Student: The target is the R13L1/DRL21-like LRR repeat region domain-containing protein from Phtheirospermum japonicum.

Target sequence: MEHWDSLPDQLQHLTSLQELWLSDFGIEALPEWFGNLSSLNILQLIRFKKLRHLPSKQAMQRLSKLTRLHIVECPLLLLNDELPQIVDSEWPKISHIPTVYVDHHRISSDCY

Starting minibinder: MYKARLFIDMENKVAILATIPEDEEFDEYLAELFEYLKKKYNPIVIEAKTKEELYKKVAKVLEEVVANQ

This is the structural model for those sequences.
């Protein structure tokens, strides 16, 4: 769907947000402007069934206050169905974040 | 009919945006958050016949939030 193949661009201007939950979008990649949300402490991505690409490592590192990331039911980011492990291409983008949950399991860098 | 549920609280710096087919069940995690927030702030439900109309309505709400921050 073209309409839900992007996030509302207006979100990029809410730079004071500390907590953002997004659910049921059909985008394939998160936009780089996520790195502009520099106050963000908690980010939750729920049921992004087509999402293959997080923002770049550089963009994710601009989120210097981000301490908790939840990825729930985003199957194309996962290595396989049995273990909540992020594919190798995407894990380096988020491995610096103190707490990462995938499908409600906390993820350790030991798995990479 | 296409629906989106928005909860935007700029005093507490929280935004929750969900696109939902009519009356479909949220997952348990999101449902718990919405249940908590409904006790303080009812989420805005936006409806439209097409996804394009829904997007325009959501964008307009967000434009007003941006203008007032």
């Amino acid at each position: 769907m073209e309409h839900w193949d992007s996030l509302p661009d207006q979100l990029q201007h809410l730079t004071s947000l500390q907590e953002l939950w997004l659910s049921d979008f059909g985008i394939e990649a998160l936009p780089e402007w996520f790195g502009n949300l520099s106050s963000l402490n908690i980010l939750q991505l729920i049921r992004f069934k087509k999402l293959r690409h997080l923002p770049s490592k550089q963009a994710m590192q601009r989120l210097s206050k981000l301490t908790r990331l939840h990825i729930v039911e985003c199957p194309l980011l996962l290595l396989n169905d049995e273990l909540p492990q992020i594919v190798d291409s995407e894990w380096p983008k988020i491995s610096h974040i103190p707490t990462v949950y995938v499908d409600h399991h906390r993820i350790s860098s030991d798995c990479y | 009919m296409y629906k989106a549920r928005l909860f935007i609280d700029m005093e507490n710096k929280v935004a929750i945006l969900a696109t939902i087919p009519e009356d479909e069940e949220f997952d348990e995690y999101l449902a718990e958050l919405f249940e908590y927030l409904k006790k303080k702030y009812n989420p805005i439900v936006i409806e439209a016949k097409t996804k394009e109309e829904l997007y325009k309505k959501v964008a307009k709400v967000l434009e007003e939030v941006v203008a007032n921050q």

Tutor: All structures and binding effects here are computed and would need experiments to confirm them.

Student: In the first trial, is the binder with K51R and L62P predicted to lose affinity?

Tutor: Yes, predicted affinity drops, so the starting design remains our template. R51 gains a salt bridge to target D5, but P62 gives up leucine's contacts with target P8, Q10 and L11, and the binder shifts. Proline probably distorts the second helix, though the substitutions aren't tested separately.

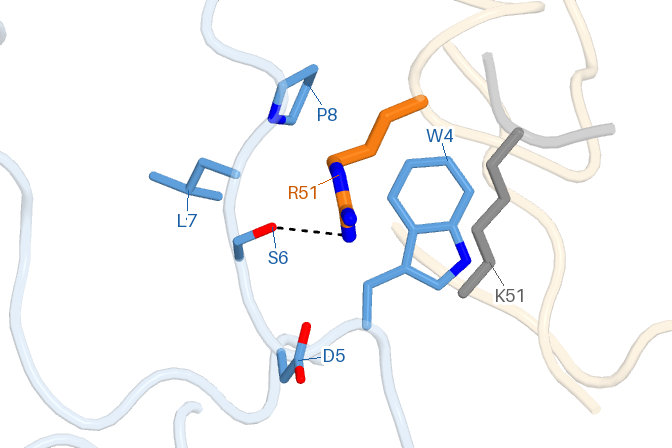
K51R near target W4, D5 and S6, with the old binder overlaid on the new pose, the old side chain gray, the new orange and target residues blue. The close-ups each come from a single predicted structure, whose polar contacts are dashed; the discussion ignores those that don't recur across predictions.

Student: Any predicted benefit from I16P with V65T?

Tutor: None; the pair is a predicted liability. The new residues still touch target W21 and L14, respectively, so contacts don't explain it. Proline may strain the binder's second strand, and threonine generally suits helices poorly.

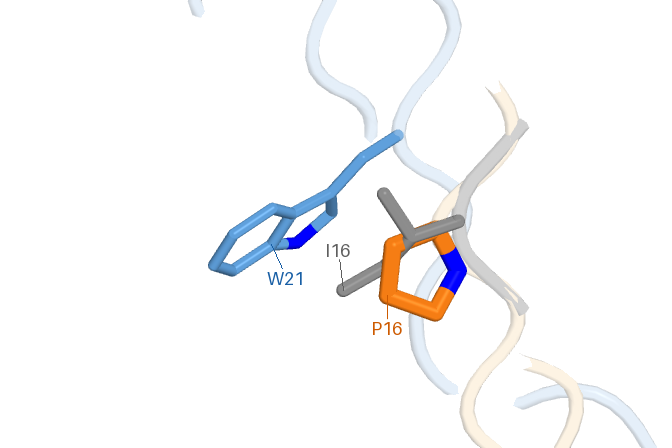
I16P beside target W21.

Student: Would Y55N with V66Q be expected to disrupt binding?

Tutor: Yes, modelled binding suffers. N55 hydrogen-bonds to target W4 but loses tyrosine's contact with target P8, while Q66 keeps target H13 and loses L14. Reduced nonpolar contact along the second helix may be the cost.

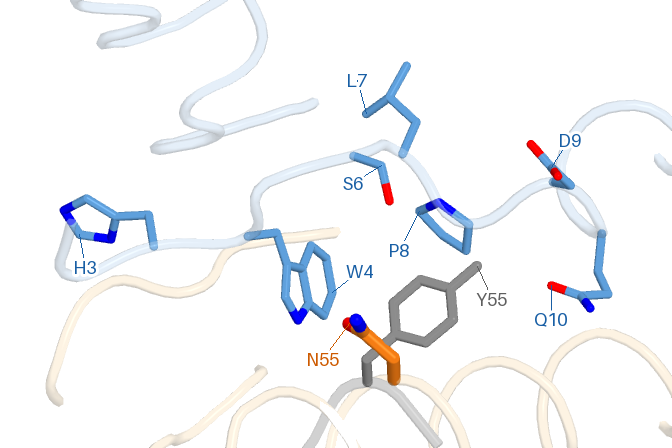
Y55N near target W4, S6 and P8.

Student: Is predicted binding preserved, improved or reduced following A15K and L62I?

Tutor: Greatly reduced. I62 keeps leucine's partners and adds target L14. However, A15 lay against target L17 and made backbone hydrogen bonds to target E19 and W21, whereas K15 merely touches E19. That loss of pairing between strands makes lysine the likelier cause.

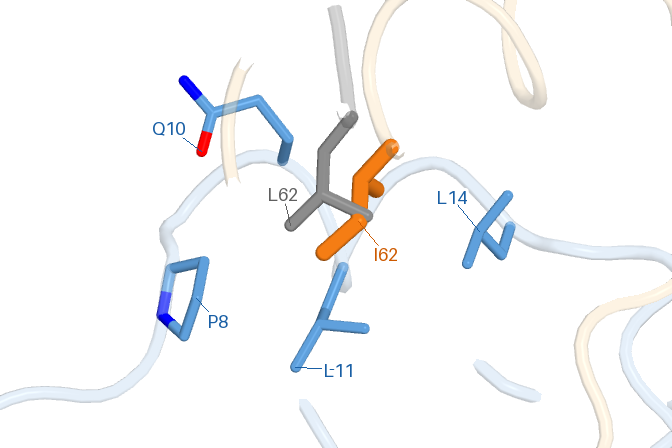
L62I among target P8, Q10, L11 and L14.

Student: Are F26Y and L62I together predicted to strengthen or weaken binding?

Tutor: Predicted to strengthen it, and both enter the template. In a binder loop, F26 had no steady partner, but Y26 rests against target R47, and aromatic rings suit arginine's flat, charged end. I62 retains target P8, Q10 and L11. Neither substitution can take sole credit.

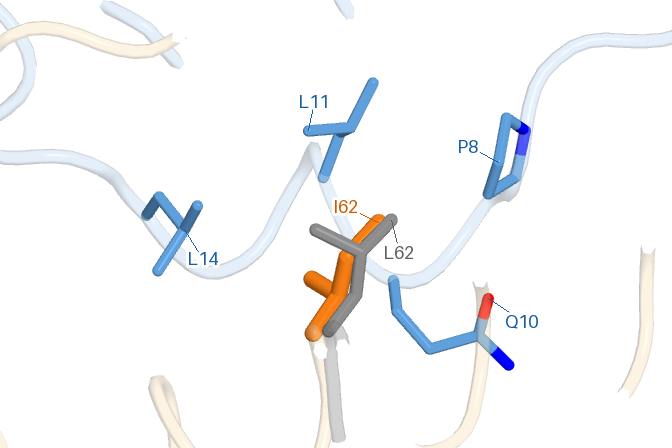
L62I facing target P8, Q10 and L11.

Student: Can the A59I variant out-bind the template in the predictions?

Tutor: No, it roughly ties, so A59 stays. Both side chains touch target Q10 from the second helix, and the extra bulk apparently adds little.

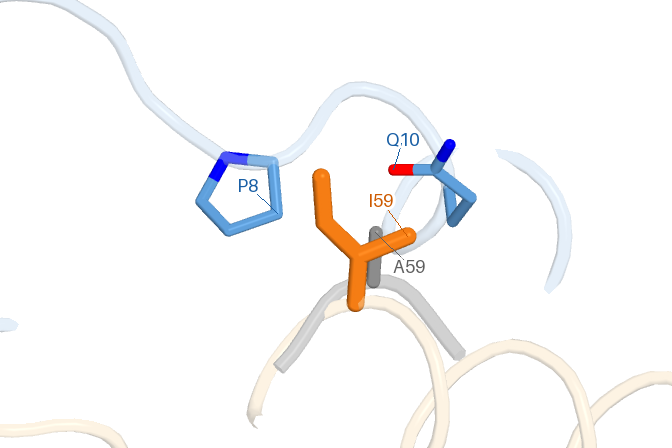
A59I near target P8 and Q10.

Student: Does the variant with A15Y and P21H lose predicted affinity?

Tutor: Yes, a great deal. Y15 keeps the backbone bonds and reaches target L14, but binder I8 and M10 lose their contacts with that leucine, suggesting crowding. Meanwhile, H21 only grazes target D24, where the loop's proline met both D24 and M1. Either change could be responsible.

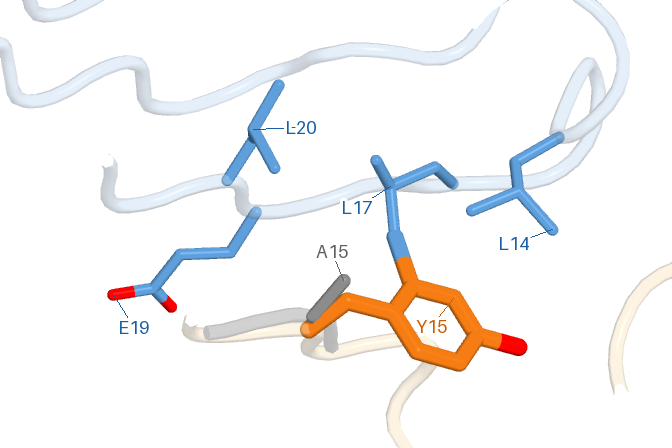
A15Y near target L14, L17 and E19.

Student: Any computed benefit from T19P with L37I?

Tutor: Yes, a predicted benefit, and the template takes both. P19 keeps threonine's contacts with target W4 and F25 but loses its hydrogen bonds to target S23 and D24. In the first helix, I37 touches target W21 just as leucine did. Contacts don't explain the gain, though proline might stiffen the strand's end while fitting against those aromatic rings.

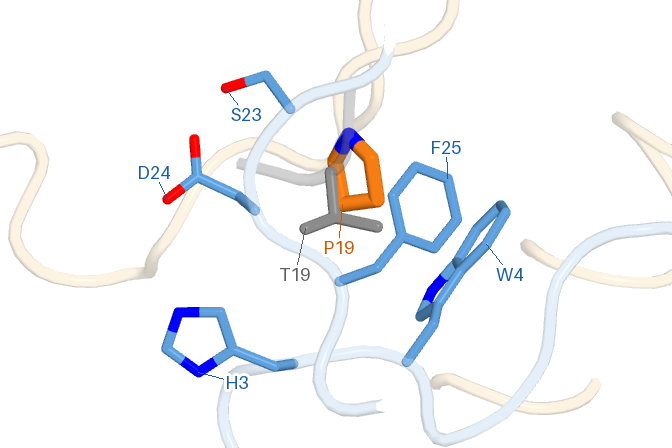
T19P near target W4, S23, D24 and F25.

Student: Would A18P disrupt modelled binding?

Tutor: Yes, predicted binding falls sharply. Alanine and proline both only brush target S23, yet binder L17 loses target F25 and binder P21 loses target D24. A proline at this point probably distorts the strand and displaces its neighbours.

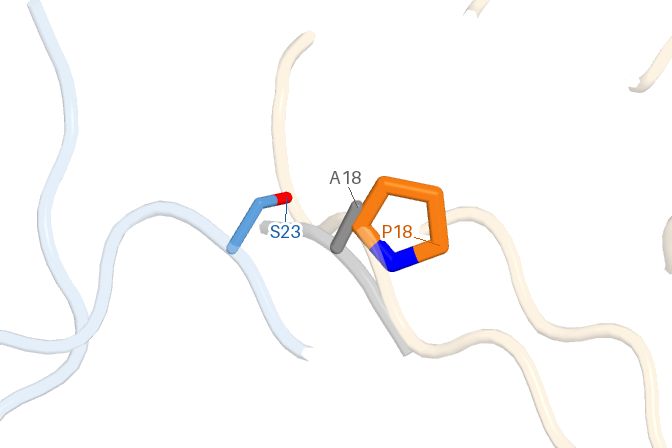
A18P beside target S23.

Student: Is predicted binding preserved, improved or reduced following L17Y and I37V?

Tutor: Preserved, and the template stays. Y17 loses target W4 but keeps P8, F25 and the backbone bonds to W21 and S23. V37 still reaches target W21. Both positions seem to allow some variation in size.

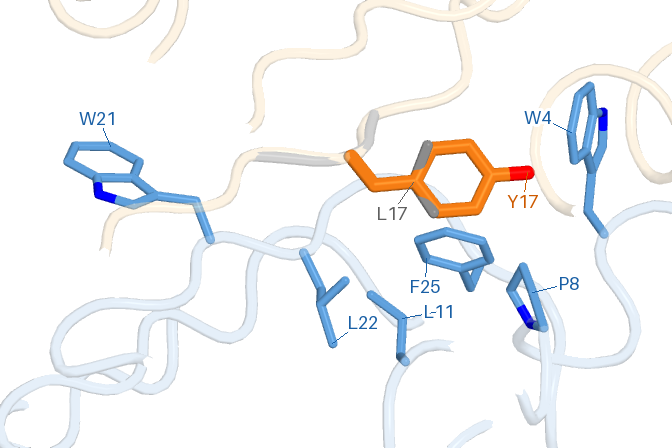
L17Y near target W4, P8, W21 and F25.

Student: Is M1S with I62L predicted to strengthen or weaken binding?

Tutor: Neither; predicted binding stays about the same, so neither is kept. Binder position 1 has no steady contact either way, and L62 meets the same target P8, Q10 and L11. This hints that Y26 mattered more than I62 in their joint gain.

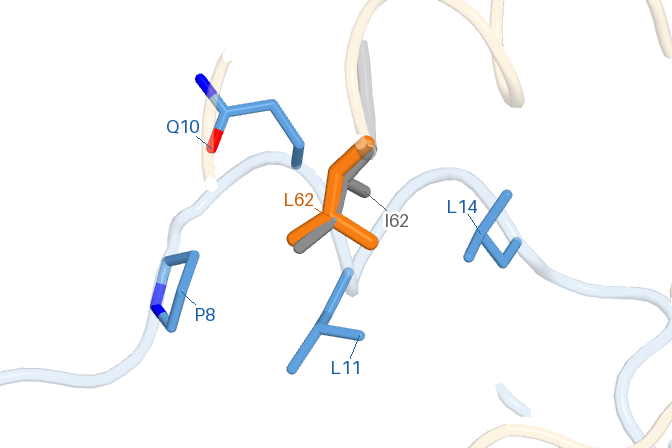
I62L among target P8, Q10, L11 and L14.

Student: Can E25M with I62K out-bind the template, as modelled?

Tutor: No, it falls far short. M25 retains the loop's backbone bond to target R47. K62 trades isoleucine's three partners for target L14, and binder V66 and Q69 lose their hold around target H13. A charge on this largely nonpolar patch plausibly dislodges the helix's end, although E25M may contribute.

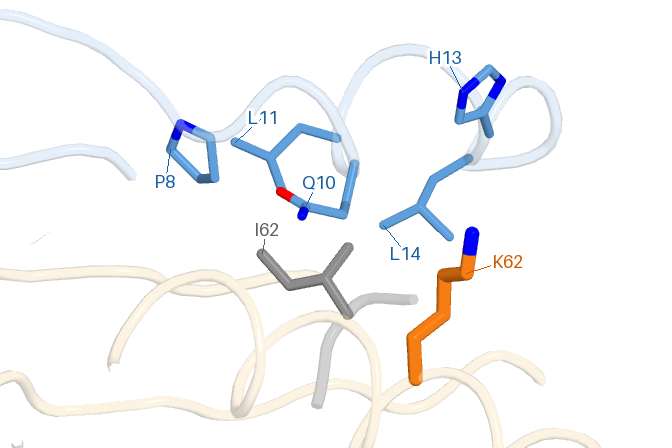
I62K near target P8, Q10, L11, H13 and L14.

Student: Does the variant with A4Y and P19L lose predicted affinity?

Tutor: Yes, heavily. On the first strand, Y4 keeps alanine's contact with target W4 and adds F25. L19 loses both rings, only skimming target E2, S23 and D24. The two larger side chains may compete for space that alanine and proline shared.

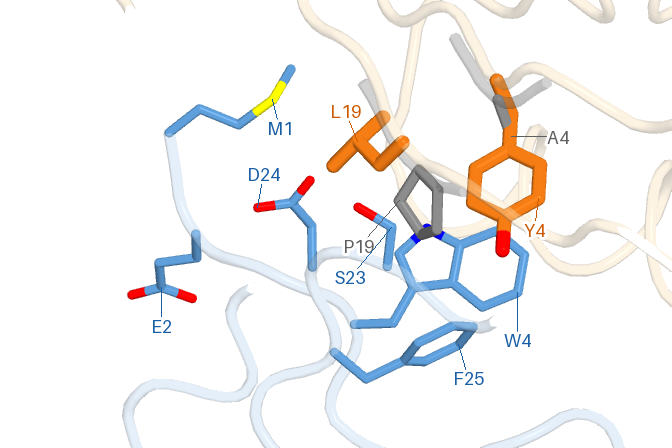
P19L and A4Y near target W4, S23, D24 and F25.

Student: Any predicted benefit from F34S?

Tutor: None; it's a liability in the model. F34 touched target S23, while serine has no lasting partner. Binder Y26 also loses target R47, and binder L30 loses target E73, so the large ring may support the first helix and adjoining loop.

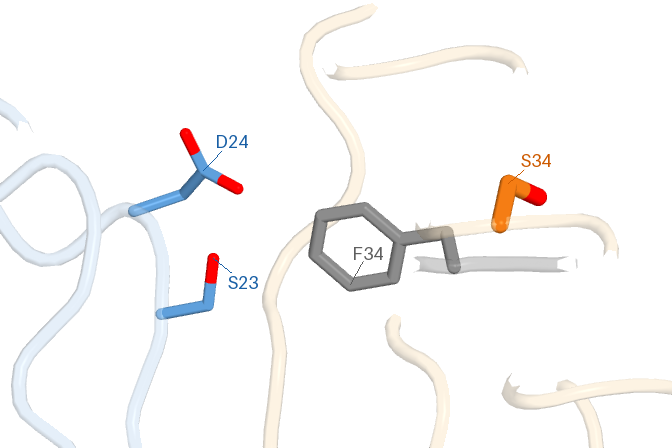
F34S near target S23 and D24.

Student: Would A4K with Y29N be expected to disrupt binding?

Tutor: Yes, severely in the prediction. K4 adds target F25 and a hydrogen bond to target S23's backbone, but binder P19 loses target W4 and F25, again suggesting crowding. In the first helix, N29 abandons tyrosine's contacts with target V72 and H104 and only grazes E73. Both changes could hurt.

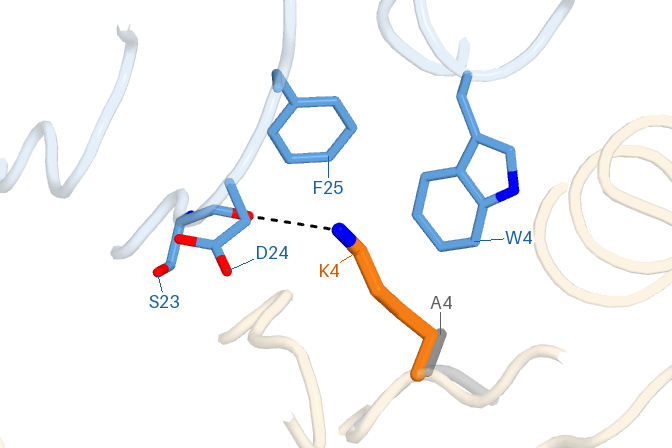
A4K near target W4, S23 and F25.

Student: Is predicted binding preserved, improved or reduced following Y55R?

Tutor: Improved, and R55 joins the template. Tyrosine touched target W4, L7 and P8 and hydrogen-bonded to L7's backbone. Arginine keeps W4, forms a salt bridge with target D5 and hydrogen-bonds to target S6. Its length and charge probably repay the lost contacts in a way the short, neutral asparagine could not.

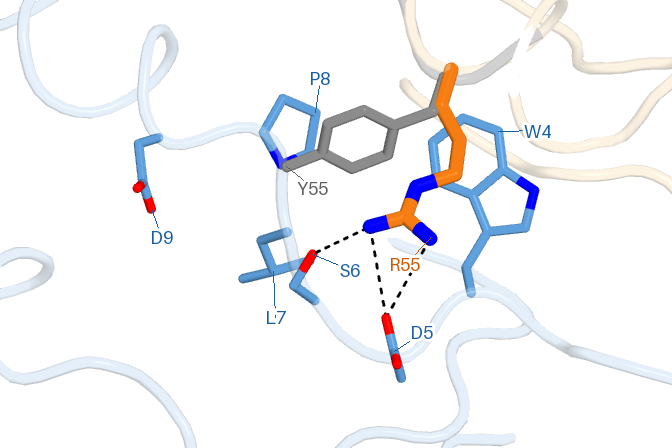
Y55R near target W4, D5, S6, L7 and P8.

Student: Which design is best overall?

Tutor: This last one, which carries T19P, F26Y, L37I, Y55R and L62I and is predicted to bind far better than the start.

Final sequence: MYKARLFIDMENKVAILAPIPEDEEYDEYLAELFEYIKKKYNPIVIEAKTKEELRKKVAKVIEEVVANQ

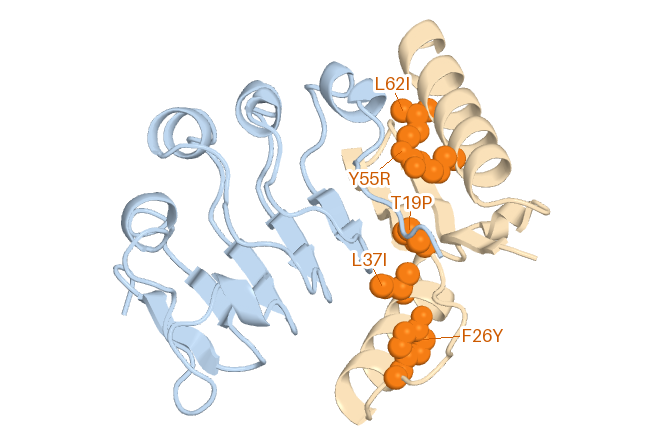
The whole final complex, with the target pale blue, the binder pale orange and side chains that differ from the start as orange spheres.

Student: So what does this target want from a binder?

Tutor: The predictions favor a strand whose backbone pairs with target Q18, E19, W21 and S23 through binder K13, A15 and L17. They favor small alanines at binder positions 4 and 15, leucine or tyrosine at 17, and proline at 19 against target W4 and F25.

Around the first helix, they favor Y26 against target R47, Y29 against target V72 and H104, a bulky F34, and an aliphatic residue at 37 against target W21. On the second helix, they favor arginine at 55 for target D5 and S6, leucine or isoleucine at 62 for target P8, Q10 and L11, and valine at 66 for target H13 and L14.

The predictions argue against proline at binder position 18 and serine at 34, each tested alone. On the less certain evidence of paired substitutions, they also disfavor proline at 16 or 62, lysine at 62, large side chains at 4 or 15, leucine at 19, and asparagine at 29 or 55.